How does an antibody hold a surface where arginines sit beside glutamates and hydrophobic side chains are scarce? A charge that suits one residue may repel its neighbour, and every buried polar group needs a partner to replace water. This site belongs to a MerR family transcriptional regulator from Nocardiaceae, and the binder is an antibody Fv. All structures and outcomes here come from computation, not from an assay.

Target sequence: MAQVALCGSSVVAERFGVSRETVRRWALTGVLVPVVTTPGGHRRYSVADVDALASREDSSHESGDLGC

Starting design: VH: QVQLVQSGAEVKKPGSSVKVSCKASGYTFTDDHINWVRQAPGQGLEWMGRIFPLSGSTDYNGKFKGRVTITADKSTSTAYMELSSLRSEDTAVYYCAREGDDDLDLDYWGQGTLVTVSS VL: DIVMTQTPLSLPVTPGEPASISCRSSKSHLFGDGNDFLYWYLQKPGQSPQLLIYQASKRASGVPDRFSGSGSGTDFTLKISRVEAEDVGVYYCAQNLDDLLTFGGGTKVEIK

Co-folded model of the target and the binder:
């Protein structure tokens, strides 16, 4: 079974240039869902899911519709 | 058994600098921010800043006008706060505290370090 | 800048009686369920501060259920249903928003 690469809320926040409050809101609203919450209460996100969200944000920001 | 152990009390002259250490144990040091909070005698709590040890990213209270530098050494699980250009009003107990990555709560605090600035 | 205003500044109580402390924020920040980043800390005499309440209303581990937090928007309250001798100290509210942490001025609870 392959290990899933995981990261915490502050790593996600820094990746997207947003506050940790925003990352928490994403988890509550389903925009980015944690794959596990540790017994100590740490939300962990899949690096793959974070990368996928980043690609959607880049596509929305980029003029990729022009086919550059 | 999360534990934050700070360096000992210091007596400093005005115009000098102080560097207080905060050694963390009992958790993964790079998972959570470390905050620095001070308390002058008979006064309330004053937030100074924080660091995310994994990236070294910092946030500072602008009141200190760049006099505060917060650093972390991942190899020793130790955070540091340096306050420069000391004045008598900087006499205080300085605390470090762990900030949970998700709830942003200061759930574990160091024992405090008394810094006395005397002329 | 955020200012957190606590009232009263001093609260003498008789053991066994309730106590109530008010905290007002100069900035209304409702996130997620409305109170996510509002906290209460207790500093007992001669000790470091300790977390009592997070997310405005959730008790930290080991905190007795006589402590409760409530409120929304700019107005928050900490209640102690029956004060005990070990509850004396200074209570601080705090808000952790926009990468800034702000403490209230504190409320000293003491036995009269």
């Amino acid at each position: 079974m392959a290990q899933v690469a995981l990261c915490g809320s502050s790593v996600v926040a820094e990746r997207f240039g947003v506050s940790r409050e925003t990352v928490r809101r994403w988890a509550l609203t389903g925009v980015l869902v944690p794959v596990v919450t540790t017994p100590g209460g740490h939300r962990r996100y899949s690096v793959a899911d974070v990368d996928a969200l980043a690609s959607r944000e880049d596509s929305s920001h980029e003029s990729g519709d022009l086919g550059c | 058994q999360v534990q934050l152990v700070q360096s000992g009390a210091e007596v400093k002259k005005p115009g000098s600098s102080v560097k207080v250490s905060c050694k963390a144990s009992g958790y993964t040091f790079t998972d959570d921010h470390i905050n620095w909070v001070r308390q002058a005698p008979g006064q309330g709590l004053e937030w100074m800043g924080r660091i995310f040890p994994l990236s070294g990213s910092t946030d500072y209270n602008g009141k200190f006008k760049g006099r505060v530098t917060i650093t972390a050494d991942k190899s020793t699980s130790t955070a540091y706060m340096e306050l420069s250009s000391l004045r008598s009003e900087d006499t205080a107990v300085y605390y470090c505290a762990r900030e949970g990555d998700d709830d942003l709560d200061l759930d574990y605090w160091g024992q405090g370090t008394l810094v006395t600035v005397s002329s | 800048d955020i200012v957190m205003t606590q009232t009263p500044l001093s609260l003498p109580v008789t053991p066994g009686e309730p106590a109530s402390i008010s905290c007002r924020s100069s900035k209304s920040h409702l996130f997620g369920d409305g109170n996510d980043f509002l906290y209460w800390y207790l500093q007992k005499p001669g000790q470091s501060p300790q977390l009592l309440i997070y997310q405005a209303s959730k008790r930290a581990s080991g905190v007795p259920d006589r402590f409760s937090g409530s409120g929304s928007g700019t107005d928050f309250t900490l209640k102690i249903s029956r004060v005990e001798a070990e509850d004396v100290g200074v209570y601080y509210c705090a808000q952790n928003l926009d990468d800034l942490l702000t403490f209230g001025g504190g409320t000293k609870v003491e036995i009269k």

Binder residues are marked HC (heavy chain) or LC (light chain) and numbered sequentially along each chain; unmarked residues are the target's.

The first mutant, HC S57I with HC D102E and LC F31L, seems to hurt predicted binding badly. In the starting design, HC D102 in CDR-H3 forms a salt bridge with R43 and hydrogen bonds with its backbone and with S9. LC F31 rests against R25, and HC S57 grazes E14. The mutant cannot be placed reliably. The longer glutamate may overshoot its partners, though any of the changes could be responsible.

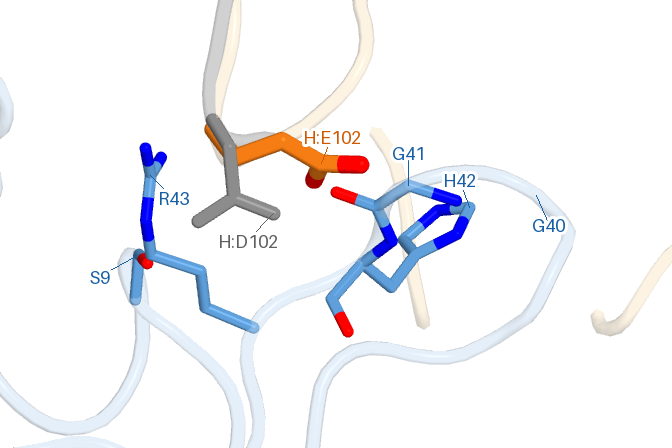
HC D102E is laid onto the earlier pose near S9, H42 and R43, with the old side chain gray, the new one orange and target residues blue. These views use one predicted model apiece and draw its polar contacts as dashes; some don't hold up in repeat predictions, and the text doesn't count them.

With HC G100N and HC D103N, both in CDR-H3, the binder is predicted to grip the target better. HC G100 only brushes R20, whereas HC N100 hydrogen-bonds to the G40 backbone. HC N103 gives up the aspartate's salt bridge to R24, but HC D101 gains one to R20. The new bonds plausibly outweigh the loss, and this mutant becomes the working design.

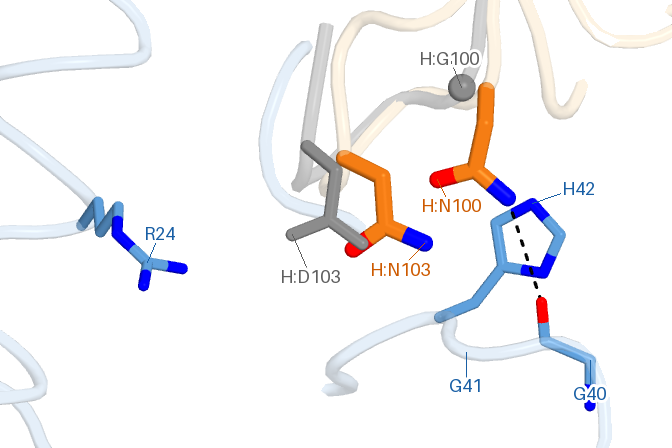
HC G100N and HC D103N are shown with R24, G40, G41 and H42.

The LC D36S and LC D98Y changes sharply hurt modelled binding. Serine cannot keep the salt bridge from LC D36 to R24. Tyrosine removes an acid near E21, but adds bulk where the LC D98 backbone bonds to that residue. No dependable pose emerges to separate these effects.

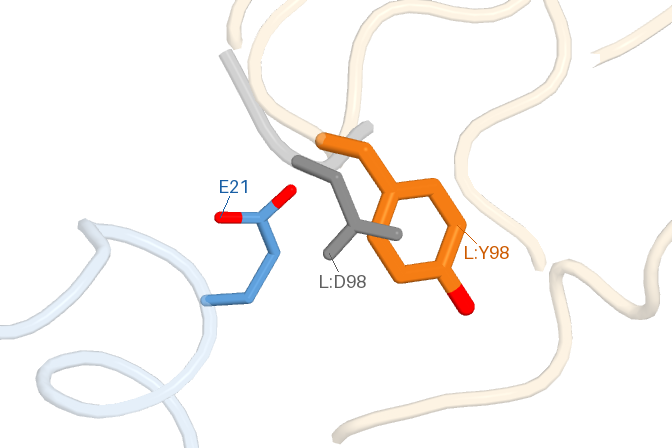
LC D98Y is overlaid on the earlier pose beside E21.

When HC S55G, HC D101T and LC F37L are applied, binding is expected to weaken greatly. In the working design, HC S55 hydrogen-bonds to E14 and LC F37 lies against E21. HC D101 bonds to the backbone of S9 and S10 and pairs with R20, an ionic link that threonine cannot make. The new contacts are too uncertain to read.

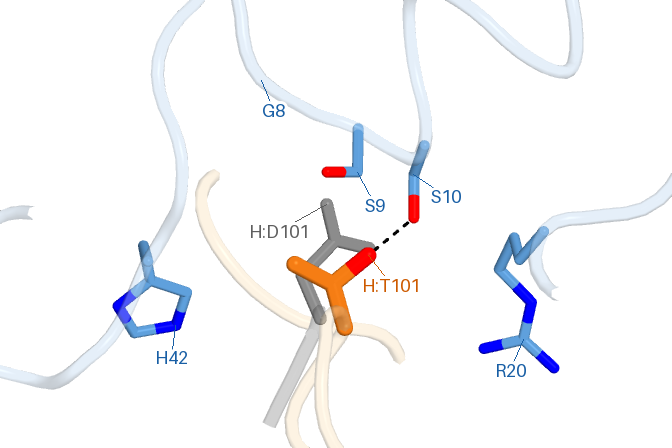
HC D101T is shown with S9, S10, R20 and H42.

For HC R50L with LC N96R, the predicted outcome is a loss of affinity. Leucine removes a positive charge near R20, but LC R96, replacing an asparagine that skims E21, puts another there. R20 also loses its hydrogen bond from HC H33 and its salt bridge with HC D101. The repulsion appears simply to have moved.

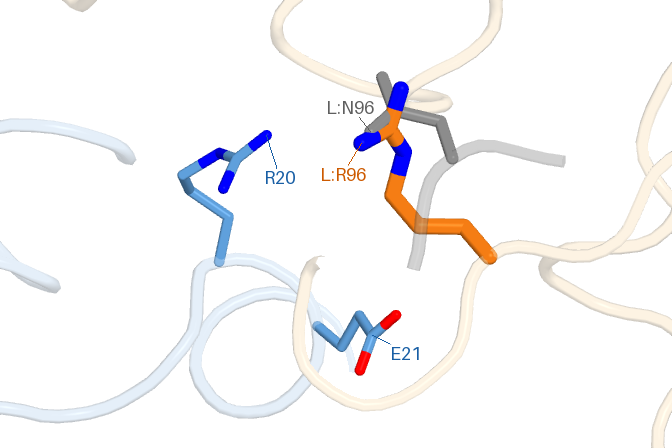
LC N96R is shown beside R20 and E21.

Computed binding for HC D102H with LC D98N shows a large loss relative to the working design. Histidine still touches and hydrogen-bonds to R43, but lacks the salt bridge and the S9 bond, and HC D101 loses its pairing with R20. LC N98 keeps the backbone bond to E21 while shedding a like charge, so histidine is the likelier cause.

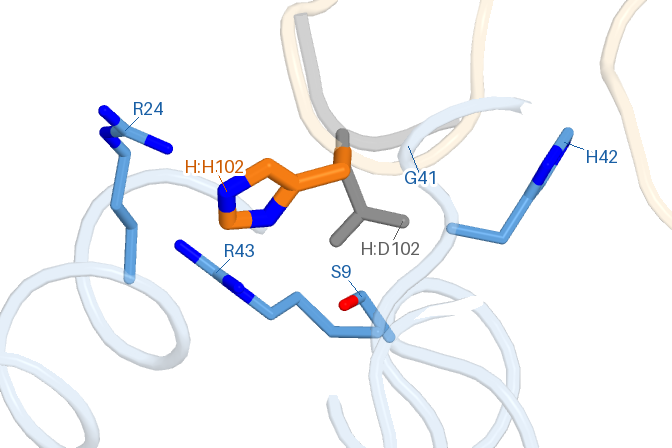
HC D102H is shown among S9, R24, H42 and R43.

HC D102S with LC D36K seems to hurt predicted binding severely. Serine retains bonding to the R43 backbone but has no charge for its side chain. Lysine turns the salt bridge with R24 into a glancing contact, and HC D101 again loses its bridge to R20. Stripping acidic partners from these arginines probably explains the drop.

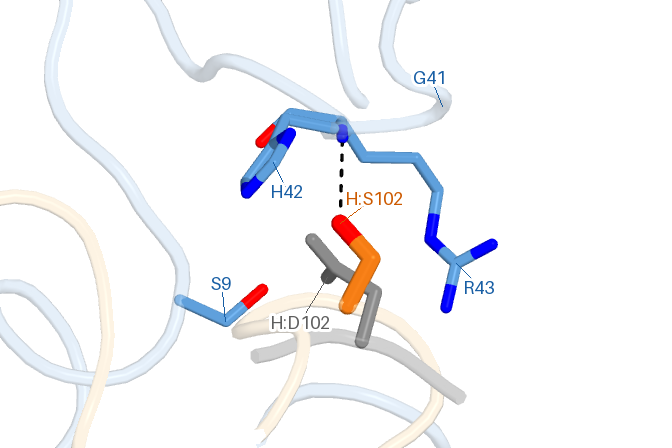
HC D102S is shown with S9, G41, H42 and R43.

With HC F52Y, HC D101Y and LC L97N, the modelled grip is far worse. HC Y52 trades the phenylalanine's packing across S10, V11 and E14 for a hydrogen bond to S10. HC Y101 lies against S9, S10 and R20 without a salt bridge, and LC N97 lets go of E21. The binder shifts and loses bonds to R44 and E14, suggesting that the original pose cannot accommodate this combination.

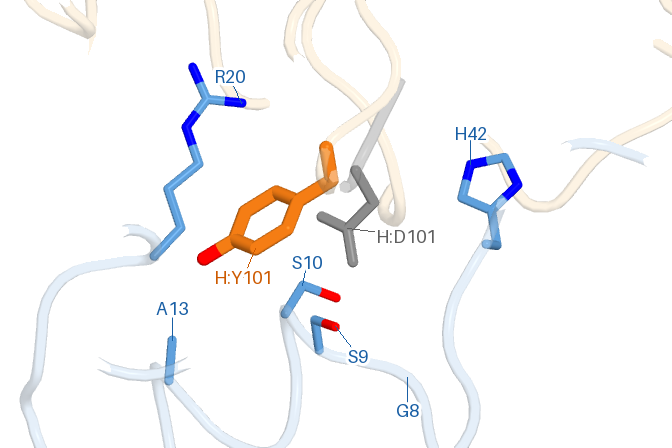
HC D101Y is shown among S9, S10, R20 and H42.

The HC D101E and LC K58I changes hurt predicted binding. Glutamate keeps the hydrogen bonds to S9 and S10 but pairs with R44 instead of R20, and LC D36 loses its bridge to R24. LC position 58 makes no lasting contact before or after, which points tentatively to the longer acid.

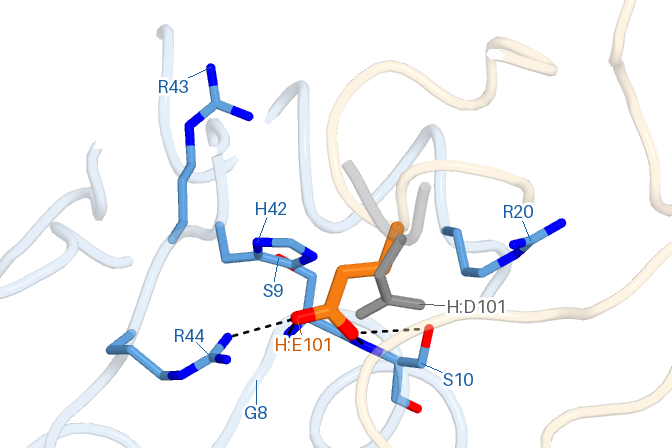
HC D101E is shown with S9, S10, R20, H42 and R44.

When HC D101E is combined with LC D98N, binding is expected to weaken. Here glutamate keeps only a hydrogen bond to S10, while LC N98 preserves the backbone bond to E21. Both glutamate mutants lack the R20 bridge from this position, so length seems to matter as well as charge.

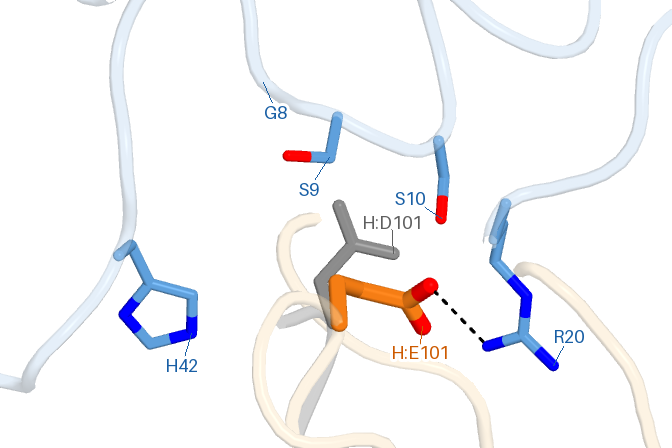
HC D101E is shown beside G8, S9, S10, R20 and H42.

For HC D31G, HC D102G and LC L97N, the prediction is a large loss of affinity. The glycines delete the acids that pair with R44 and R43, respectively, and asparagine replaces a leucine resting on E21. Missing ionic anchors and looser loops could both contribute, but no trustworthy complex is available to check.

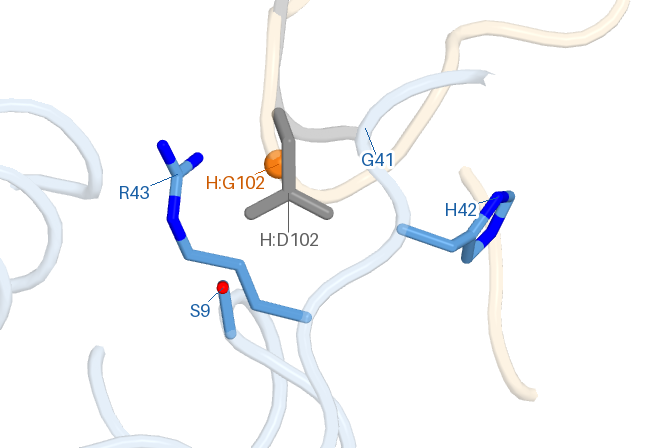
HC D102G is shown with S9, G41, H42 and R43.

Computed binding for HC L104E, LC L97A and LC D98N shows a gain over the working design. HC E104 lies against R20 as the leucine does, and adds salt bridges to both R20 and R24. The CDR-L3 changes largely withdraw from E21 and remove a like charge beside it. HC H33 loses its bond to R20, and LC D36 its bridge to R24. An acid serving both arginines is an attractive explanation, although no mutant isolates it. All three changes enter the working design.

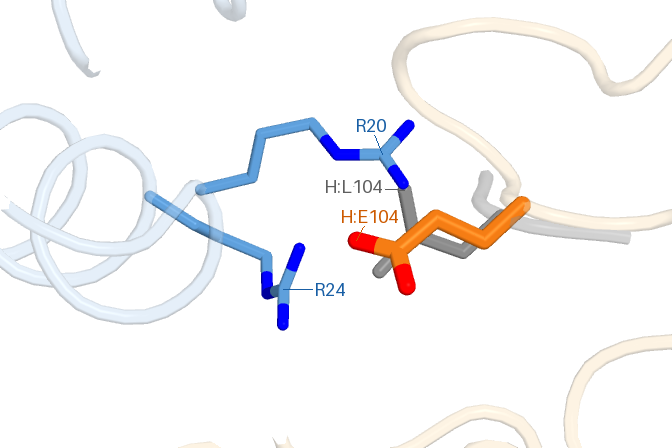
HC L104E is shown with R20 and R24.

HC F52W with HC L54K, both in CDR-H2, seems to hurt predicted binding greatly. HC F52 sits against S10 and V11, while HC L54 lightly touches V11 and L66. A larger ring and a new charge may fit this small, partly nonpolar patch poorly, though the mutant's placement is unresolved.

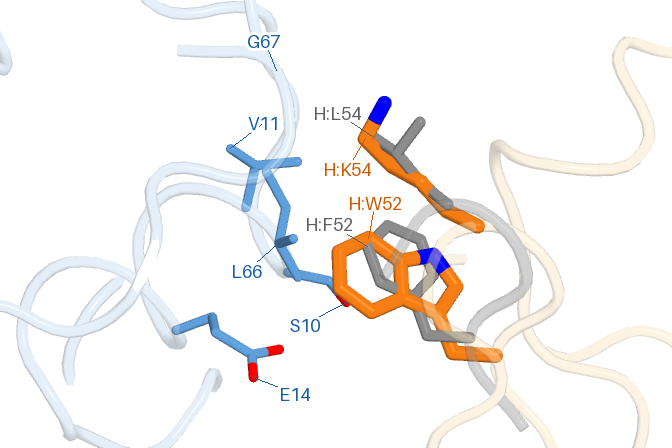
HC F52W and HC L54K are shown near S10, V11, E14 and L66.

With HC F52G and HC S57E, the binder is predicted to grip far worse. Glycine removes the ring covering S10 and V11, and glutamate brings negative charge to a position bordering E14. Lost packing and repulsion are both plausible, but there is no reliable pose to confirm either.

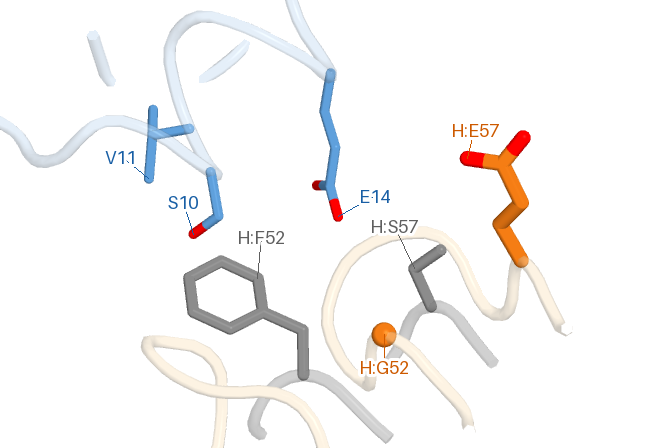
HC F52G and HC S57E are shown with S10, V11 and E14.

The HC D102Y, LC H29Q and LC F31Y changes strongly hurt modelled binding. The original LC residues only graze E21, whereas HC D102 engages S9, H42 and R43. Losing the aspartate is therefore the leading suspect, although the mutant settles into no convincing arrangement.

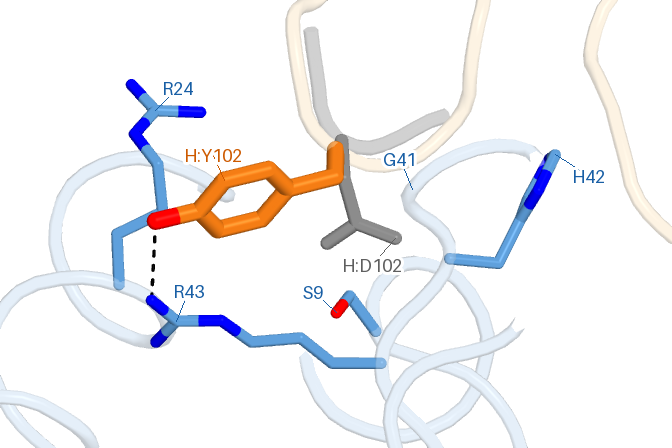
HC D102Y is shown among S9, R24, H42 and R43.

When HC L54M, LC F31N and LC D33F are applied, binding is expected to weaken sharply. HC M54 and LC N31 turn faint contacts into packing against V11 and E21, respectively. LC F33 keeps the aspartate's contact with L28 and also reaches R25. These added contacts do not explain the loss.

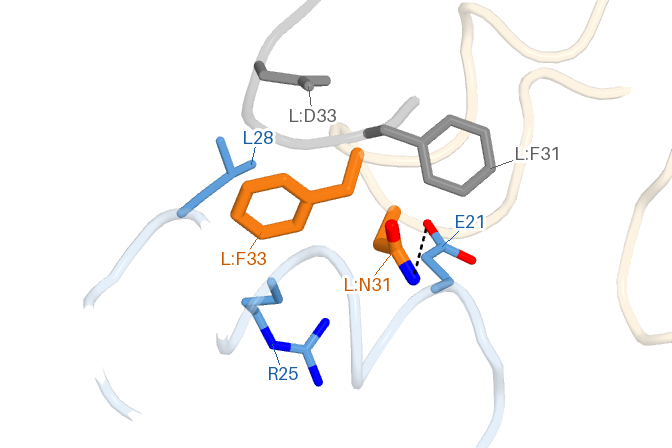
LC D33F and LC F31N are shown near E21, R25 and L28, with the old binder laid onto the new pose.

The best design overall carries HC G100N, HC D103N, HC L104E, LC L97A and LC D98N. It is predicted to bind better than the starting design, with moderate confidence in its interface.

Final design: VH: QVQLVQSGAEVKKPGSSVKVSCKASGYTFTDDHINWVRQAPGQGLEWMGRIFPLSGSTDYNGKFKGRVTITADKSTSTAYMELSSLRSEDTAVYYCARENDDNEDLDYWGQGTLVTVSS VL: DIVMTQTPLSLPVTPGEPASISCRSSKSHLFGDGNDFLYWYLQKPGQSPQLLIYQASKRASGVPDRFSGSGSGTDFTLKISRVEAEDVGVYYCAQNANDLLTFGGGTKVEIK

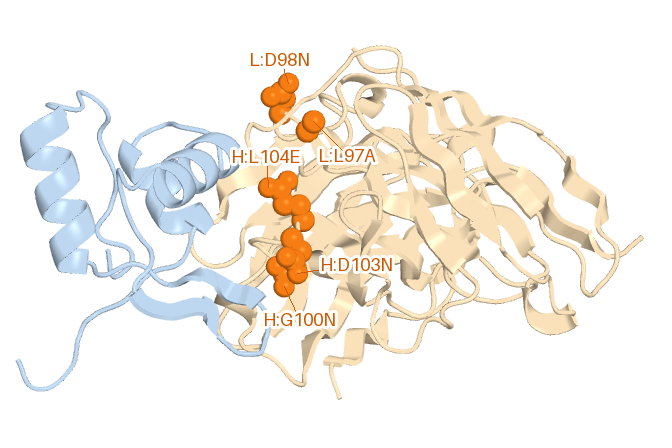
The whole final complex shows the target in pale blue and the binder in pale orange, with side chains that differ from the start as orange spheres.

For this target, the predictions favor precisely placed acids in CDR-H3: aspartate at HC 101 for S9, S10 and R20, aspartate at HC 102 for S9 and R43, and glutamate at HC 104 for R20 and R24. Around them, the favored design has asparagine at HC 100 bonding to the G40 backbone, HC D31 pairing with R44, HC S55 bonding to E14, and phenylalanine at HC 52 covering S10 and V11. Modest, neutral side chains suit LC 97 and LC 98 near E21, at least alongside HC E104.

The predictions disfavor lengthening or neutralizing the aspartates at HC 101 and HC 102, replacing HC F52, and adding positive charge beside R20 or R24. Extra packing at the rim is no assurance of a gain. Because every mutant combines changes, each of these preferences remains an inference.